Fitting a nanobody to an amidase surface

A site that mixes aromatic rings, long positively charged side chains and exposed backbone poses a chemical problem: a binder must cover the greasy surfaces while finding partners for the polar groups it buries. Here the target is N-acetylmuramoyl-L-alanine amidase from Aneurinibacillus thermoaerophilus, and the binder is a nanobody. All structures and binding effects described are computed, not measured.

Target sequence: MTREGDTFPELPERVKIANGEKADLFISVHINSATSSSAKGTETYYYTAKSKTYANTVHKYLIQATGFSDRKVKKARFQVIRDTKMPAVLVEIGFITNPSEAKQMADEEFQKRVADALYKGIREFVDQN

Starting nanobody: QVQLVESGGGLVQPGGRLRLSCAASGFTFSDYVAQWYRQSPGTERELVAAISTAGGYIDYGDSVKGRFTISRDNAKTTVYLEMNSLKPEDTATYYCSAIDDQREYWGRGTQVTVSS

Predicted starting complex, target first:
């Protein structure tokens, strides 16, 4: 059993894929912002080497689900993904400061599609590792 | 020809303020997370602040939270560190850094000295 990612809180999360599974994973789900209203797209951050495949796997599904511009997978020294001992990623779904993306992210069908994509990415990573 | 050039360091009294700038060139700065680090003699290099590529996510070291503000201007390819309420403990060489999936670039540093 897995928990769907929080739709829009900027909170660290620990995800266990199924009751009794030994995999511990961490994902933080975030909504981006910028001073320019034209900034747009989906991006995924990781830091540790063991998190890179996790980030790539999650990002693949996330991009398909959002349909937003691909801002790619990036390395960052953010505390929430740097100091965790398990594979950890931070995802930025889209930009609240972009009117088109903000409207889509407020849509319930969009939110469900994103949650499903995060679940698929997590499940694929666990199944292959 | 990648360059990260810090400026704005100097000598300041306790409680004072400084603004550091880091000008980037030779790479696509907007694709990189920007960071400020500092190091005093005899200590490990310490993360001061990090800012995501578009500026939407910001992380601060515990010792500077509430006093320092990181920002970036991607049109000017520059990252800033506004330092307020400076303390003697903030005395260090401050380094600008930019990181992506494959590369990490560093500046040469600028000295900040907080002393009465």
């Amino acid at each position: 059993m897995t928990r769907e990612g929080d739709t829009f809180p900027e909170l660290p999360e620990r995800v266990k894929i199924a009751n009794g599974e030994k995999a511990d994973l961490f994902i933080s789900v975030h909504i981006n912002s910028a001073t320019s209203s034209s900034a747009k797209g989906t991006e995924t951050y990781y830091y540790t080497a063991k998190s890179k495949t996790y980030a790539n796997t999650v990002h693949k599904y996330l991009i398909q689900a959002t349909g937003f511009s691909d801002r790619k997978v990036k390395k960052a020294r953010f505390q929430v993904i740097r100091d965790t001992k398990m594979p950890a990623v931070l995802v930025e779904i889209g930009f609240i400061t972009n009117p088109s993306e903000a409207k889509q992210m407020a849509d319930e069908e969009f939110q469900k599609r994103v949650a499903d994509a995060l679940y698929k990415g997590i499940r694929e990573f666990v199944d292959q590792n | 020809q990648v360059q990260l050039v810090e400026s704005g360091g100097g000598l300041v009294q306790p409680g004072g303020r400084l603004r550091l700038s880091c000008a980037a060139s030779g790479f696509t700065f907007s694709d990189y997370v920007a960071q400020w680090y500092r190091q005093s003699p005899g200590t490990e290099r310490e993360l001061v602040a990090a800012i995501s590529t578009a500026g939407g996510y910001i992380d601060y070291g515990d010792s500077v939270k509430g006093r320092f503000t990181i920002s970036r201007d991607n049109a000017k390819t520059t990252v800033y560190l506004e330092m307020n309420s400076l303390k003697p403990e903030d005395t260090a060489t401050y380094y600008c850094s930019a990181i992506d999936d494959q590369r990490e670039y560093w500046g040469r540093g600028t000295q900040v000295t907080v002393s009465s």

Numbering runs sequentially along each chain, not by an antibody scheme. Every edit is in the binder and is made on the best design so far, initially the starting nanobody.

Candidate 1. Suppose I58R and D59S in CDR2 and R103G in CDR3 were present. Would the nanobody become a poorer binder? Prediction: no, a better one. Binder S59 keeps the aspartate's contact with target F78 and its hydrogen bond to the target Q79 backbone, but no longer packs against Q79. Positions 58 and 103 make no lasting contact before or after. Binder Q35 and L47 settle against target R77, while binder D101 loses its packing on target Y46. No single edit can be credited, and all three carry forward.

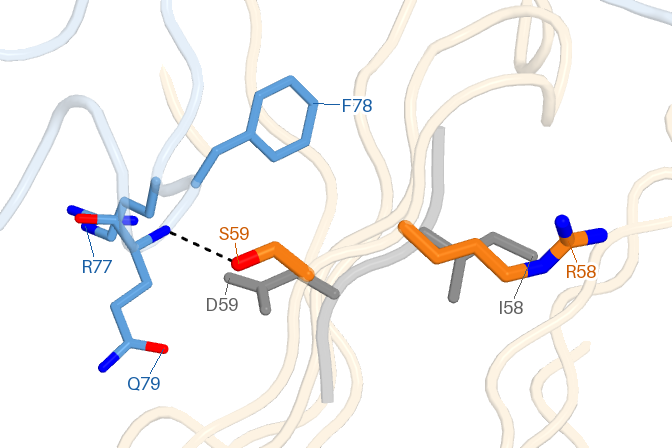
D59S and I58R near target R77, F78 and Q79, with old side chains gray, new ones orange and target residues blue. The close-ups each come from a single predicted structure, whose polar contacts are dashed; a bond that most other predictions lack is treated as absent in the text.

Candidate 2. Is the variant with D31N in CDR1, S59W and CDR3's I99G a stronger binder than the best design so far? Prediction: no, far weaker. No reliable bound arrangement emerges. Tryptophan may crowd the spot where serine meets target F78 and Q79, and glycine removes the side chain that lay against target K75. Binder D31 only grazed target K74.

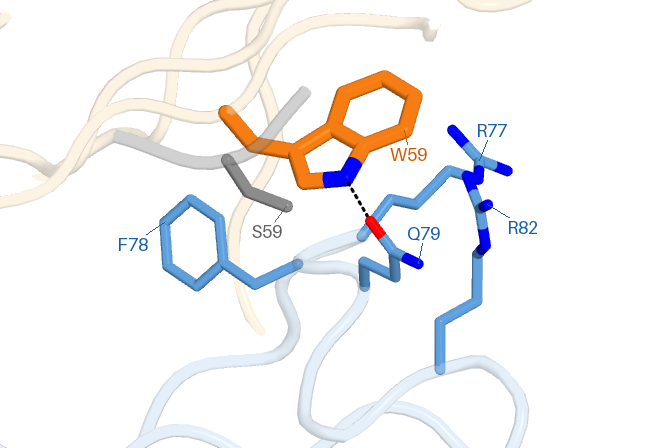
S59W beside target R77, F78, Q79 and R82.

Candidate 3. Does G56P in CDR2 bring about stronger binding? Prediction: no, binding weakens sharply. The glycine's backbone hydrogen-bonds to that of target S33, whereas proline merely rests against target N32 and S33. Proline has no amide hydrogen and restricts the backbone, so it probably cannot reproduce that pairing.

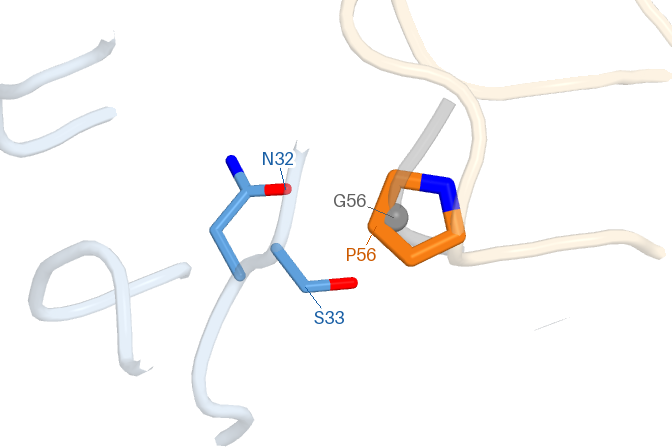
G56P beside target N32 and S33.

Candidate 4. Would swapping the best design so far for the R58G, D100A variant improve our hit? Prediction: yes, an improvement. Position 58 stays out of contact, and CDR3's position 100 gives up a faint touch on target K75. Binder Q35 gains a hydrogen bond to target R77, while binder V33 slips off target F78. The edited residues' own contacts do not explain the gain. Both edits are kept.

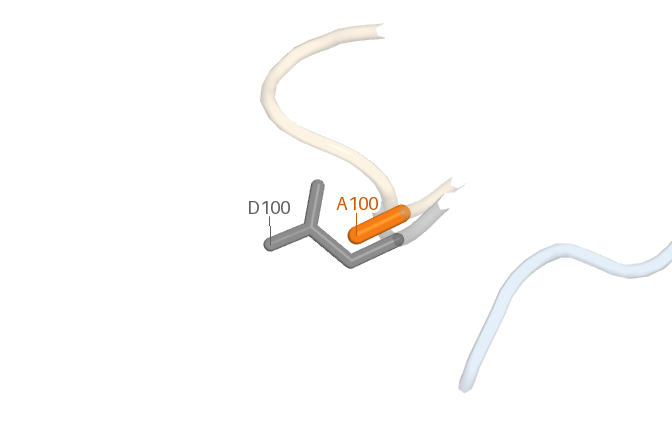
D100A, with no target residue close enough to be drawn.

Candidate 5. Does Y57P in CDR2 make the association less stable? Prediction: yes, much less stable. The tyrosine lies against target H30, F78 and L90, an aromatic and aliphatic patch well suited to a large ring. With proline, the binder finds no dependable placement. Lost packing, a distorted loop or both could be responsible.

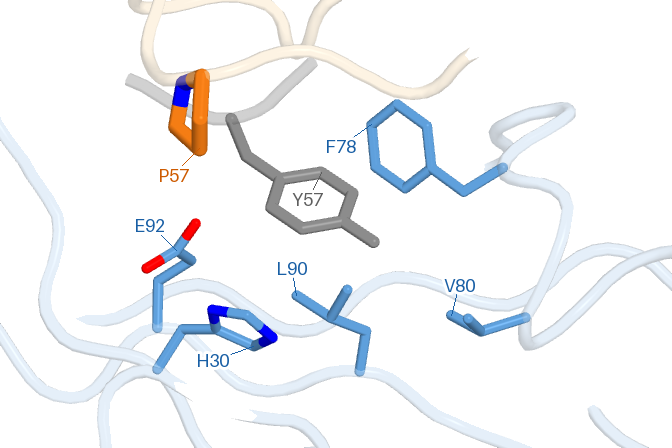
Y57P laid onto the earlier design's pose, with target H30, F78, V80, L90 and E92.

Candidate 6. Do the CDR2 edits S52L, G55H and Y57V affect binding? Prediction: they seem to, and it weakens greatly. The complex cannot be modelled with confidence. Valine is probably too short to replace the tyrosine ring. The other edits add bulk where binder S52 meets target Y45 and binder G55 brushes target S33, so any of the three might contribute.

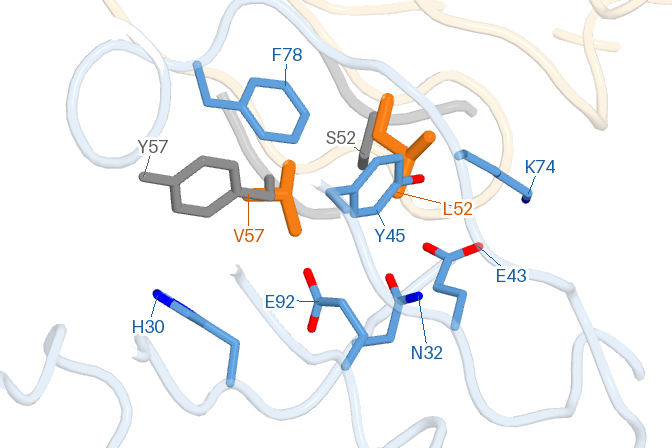
Y57V and S52L laid onto the earlier design's pose, with target H30, Y45, F78 and neighbors.

Candidate 7. Suppose G56I and I99A were present. Would this be a poorer binder? Prediction: yes, far poorer. In the best design so far, binder G56 lightly touches target N32 and S33, and binder I99 just reaches target K75 and R77. The variant has no credible docked position. As with proline, a side chain at 56 may disturb the close approach of the loops, although the alanine could also matter.

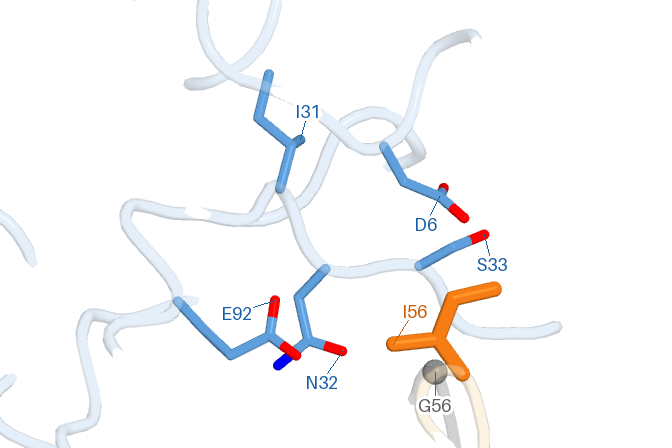
G56I near target I31, N32, S33 and E92.

Candidate 8. Is the variant with Q35L in CDR1, S52T and S59A a stronger binder? Prediction: no, much weaker. Its placement on the target is uncertain. Leucine cannot make the glutamine's hydrogen bond to target R77, threonine adds a branch beside target Y45, and alanine removes the hydroxyl that may bond to the target Q79 backbone. Even modest edits can be costly together.

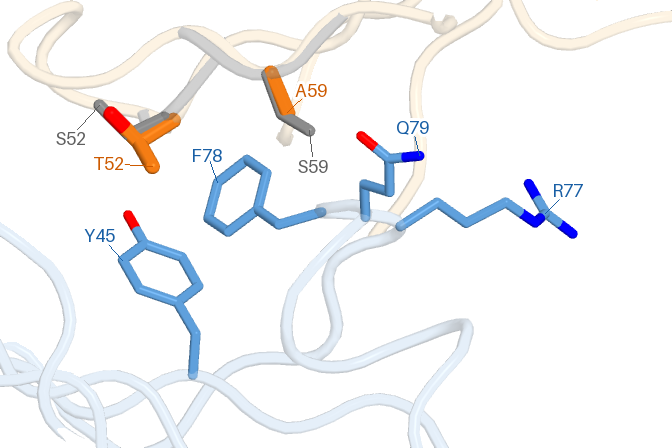
S59A and S52T laid onto the earlier design's pose, with target Y45, R77, F78 and Q79.

Candidate 9. Do S59D and the CDR3 edits D101R and Q102L bring about stronger binding? Prediction: no, it weakens greatly. Binder D59 recovers its original contacts, position 102 stays clear of the target, and binder D62 loses a hydrogen bond to target Q79. Binder D101 had hydrogen-bonded to target Y46 and the target K75 backbone. Arginine forfeits both bonds and brings positive charge close to target K52, making it the likeliest cause, though it is not tested alone.

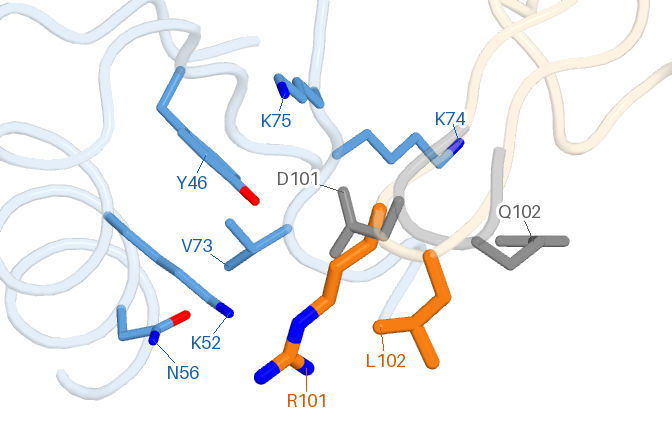
D101R and Q102L near target Y46, K52, K74 and K75.

Candidate 10. Would adopting V33W in CDR1 together with S59L improve our hit? Prediction: no, a major setback. No trustworthy complex results. The compact valine fits against target Y45 and A76, where tryptophan may lack room. Leucine at 59 also replaces a small polar side chain next to target F78 and the Q79 backbone with a larger, greasy one.

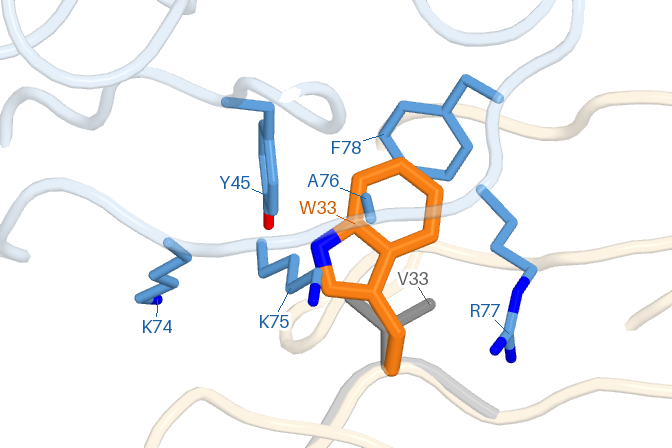
V33W laid onto the earlier design's pose, with target Y45, A76, F78 and neighbors.

Candidate 11. Does A54G in CDR2 make the association less stable? Prediction: yes, far less stable. The alanine's methyl group sits against target F95. Glycine loses that contact and only skims target N32, S33, A34 and R71, while binder Q35 loses its hydrogen bond to target R77. The methyl probably supplies useful hydrophobic packing and may also steady the loop.

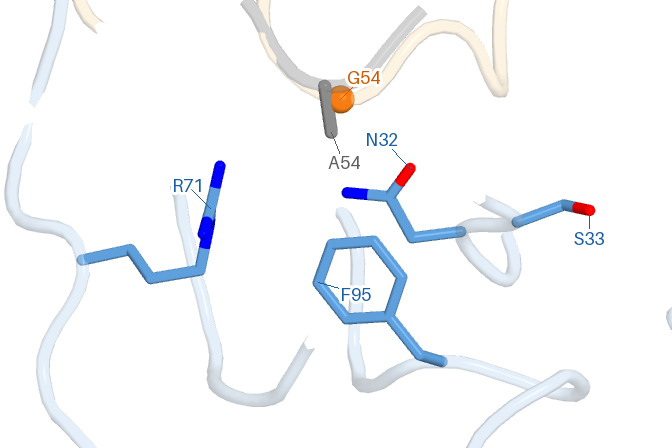
A54G near target N32, S33, R71 and F95.

Candidate 12. Does I99F affect how the nanobody binds? Prediction: it seems to, and binding improves. Isoleucine hardly reaches target K75 and R77, but phenylalanine packs against target Y47, K75, A76 and R77. A broad ring plausibly suits both the tyrosine and the hydrocarbon stems of the basic residues. Binder S52 gains packing on target F78 and binder D101 on target K75, while binder V33 and T53 lose packing on target Y45 and K74, respectively. The edit carries forward.

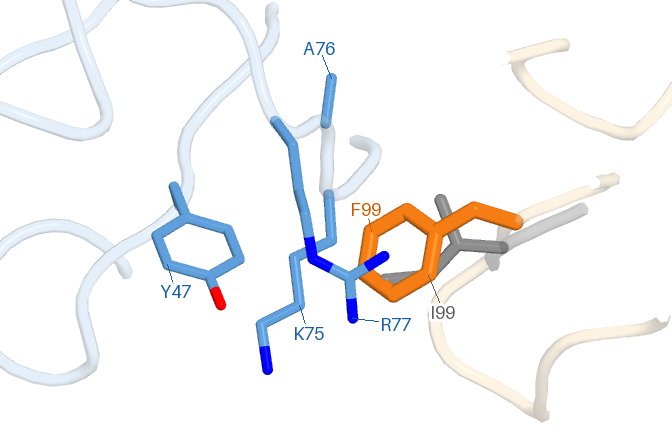
I99F with target Y47, K75, A76 and R77.

Candidate 13. Suppose S52L and F99S were present. Would the nanobody become a poorer binder? Prediction: yes, a far poorer one. Serine at 99 trades the ring's packing for a slight touch on target R77. Leucine at 52 keeps contact with target Y45 and F78 but also presses a nonpolar group against target E92. Binder Q35 and L47 lose their hold on target R77, and binder G56 loses its backbone bond to target S33. Either edit could be at fault.

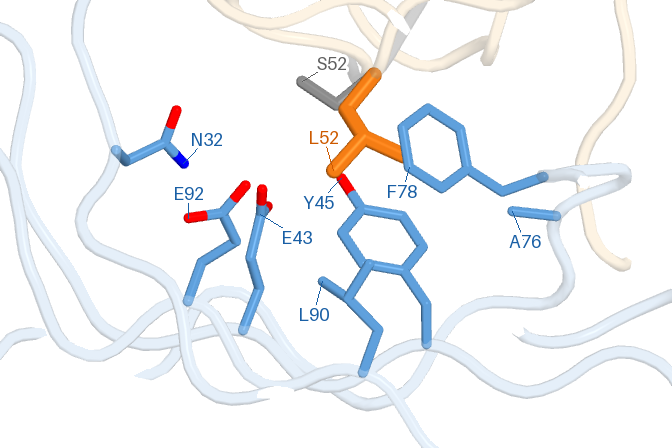
S52L among target Y45, F78, E92 and neighbors.

Candidate 14. Is the variant with the CDR2 edits A50N and S59Q a stronger binder? Prediction: no, weaker. Binder N50 still meets target F78 and adds a hydrogen bond to the target R77 backbone. Binder Q59 keeps the bond to the target Q79 backbone but shifts its packing from F78 to Q79. Binder Q35 and L47 lose their interactions with target R77, and binder D62 its bond to target Q79. The new hydrogen bond apparently fails to repay these losses.

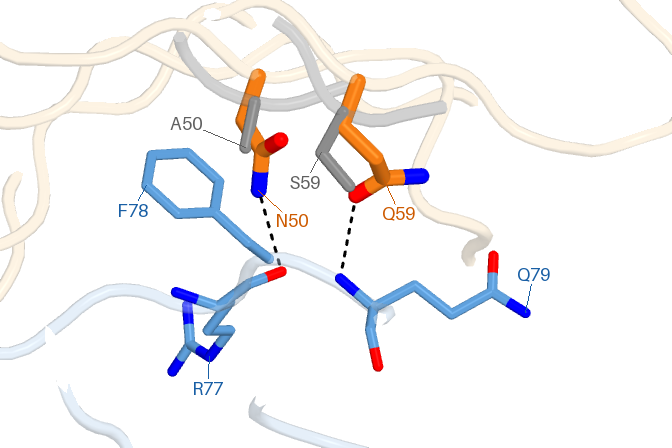
S59Q and A50N near target R77, F78 and Q79.

Candidate 15. Does F99D bring about stronger binding? Prediction: no, binding weakens. Aspartate forms a salt bridge with target R77 but surrenders the ring's broad packing. Binder D101 also loses its hydrogen bond and packing with target K75, although binder T53 regains packing on target K74. Covering this patch seems to be worth more than pairing with its charge.

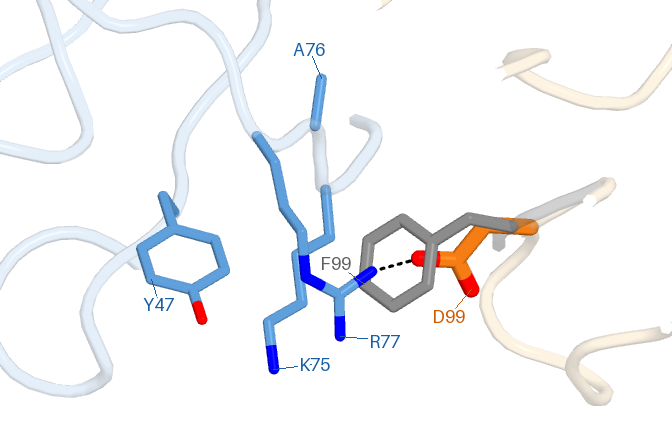
F99D with target Y47, K75, A76 and R77.

Candidate 16. Would switching to the Q35W, A50Q, Y57I variant improve our hit? Prediction: no, a large setback. No convincing binding mode appears. Tryptophan displaces the glutamine that bonds to target R77, glutamine at 50 adds bulk beside target F78, and isoleucine removes the ring lying on target H30, F78 and L90. Their separate effects are unknown.

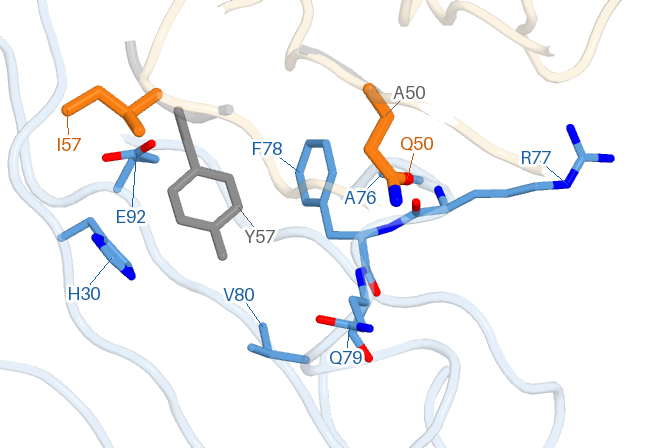
Y57I and A50Q laid onto the earlier design's pose, with target H30, R77, F78 and neighbors.

The best design overall is candidate 12, which differs from the start by I58G, D59S, I99F, D100A and R103G. It is predicted to bind far better than the starting nanobody, with a confidently modelled interface.

Final sequence: QVQLVESGGGLVQPGGRLRLSCAASGFTFSDYVAQWYRQSPGTERELVAAISTAGGYGSYGDSVKGRFTISRDNAKTTVYLEMNSLKPEDTATYYCSAFADQGEYWGRGTQVTVSS

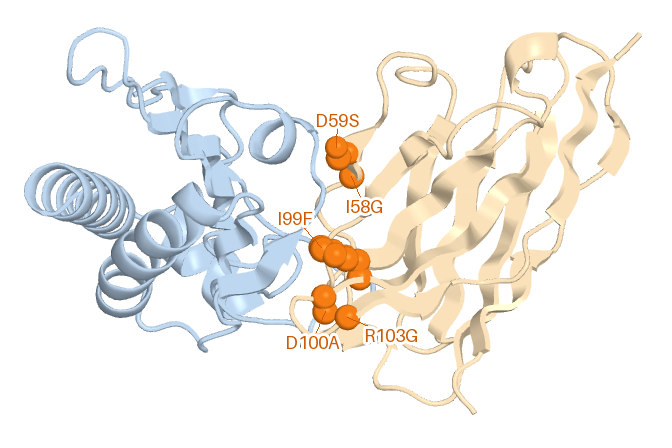
The final complex, with the target pale blue, the binder pale orange and side chains that differ from the start as orange spheres.

The predictions favor a binder with two aromatic anchors: Y57 against target H30, F78 and L90, and F99 across target Y47 and K75 to R77. In CDR2, they favor a methyl at 54 for target F95 and glycine at 56 for backbone pairing with target S33. Compact residues at binder positions 33, 50, 52 and 59 surround target F78, though the case for keeping them small rests on combined edits.

The favored design also supplies polar partners. Binder Q35, Y37 and E104 engage target R77, binder T53 bonds to target Y45, R71 and K74, and binder S59, D62 and K65 bond to target Q79. Binder D101 bonds to target Y46 and the K75 backbone. The predictions argue against proline at 56 or 57, glycine at 54 and trading the ring at 99 for a salt bridge. More tentatively, they discourage bulk around target F78 and positive charge near target K52.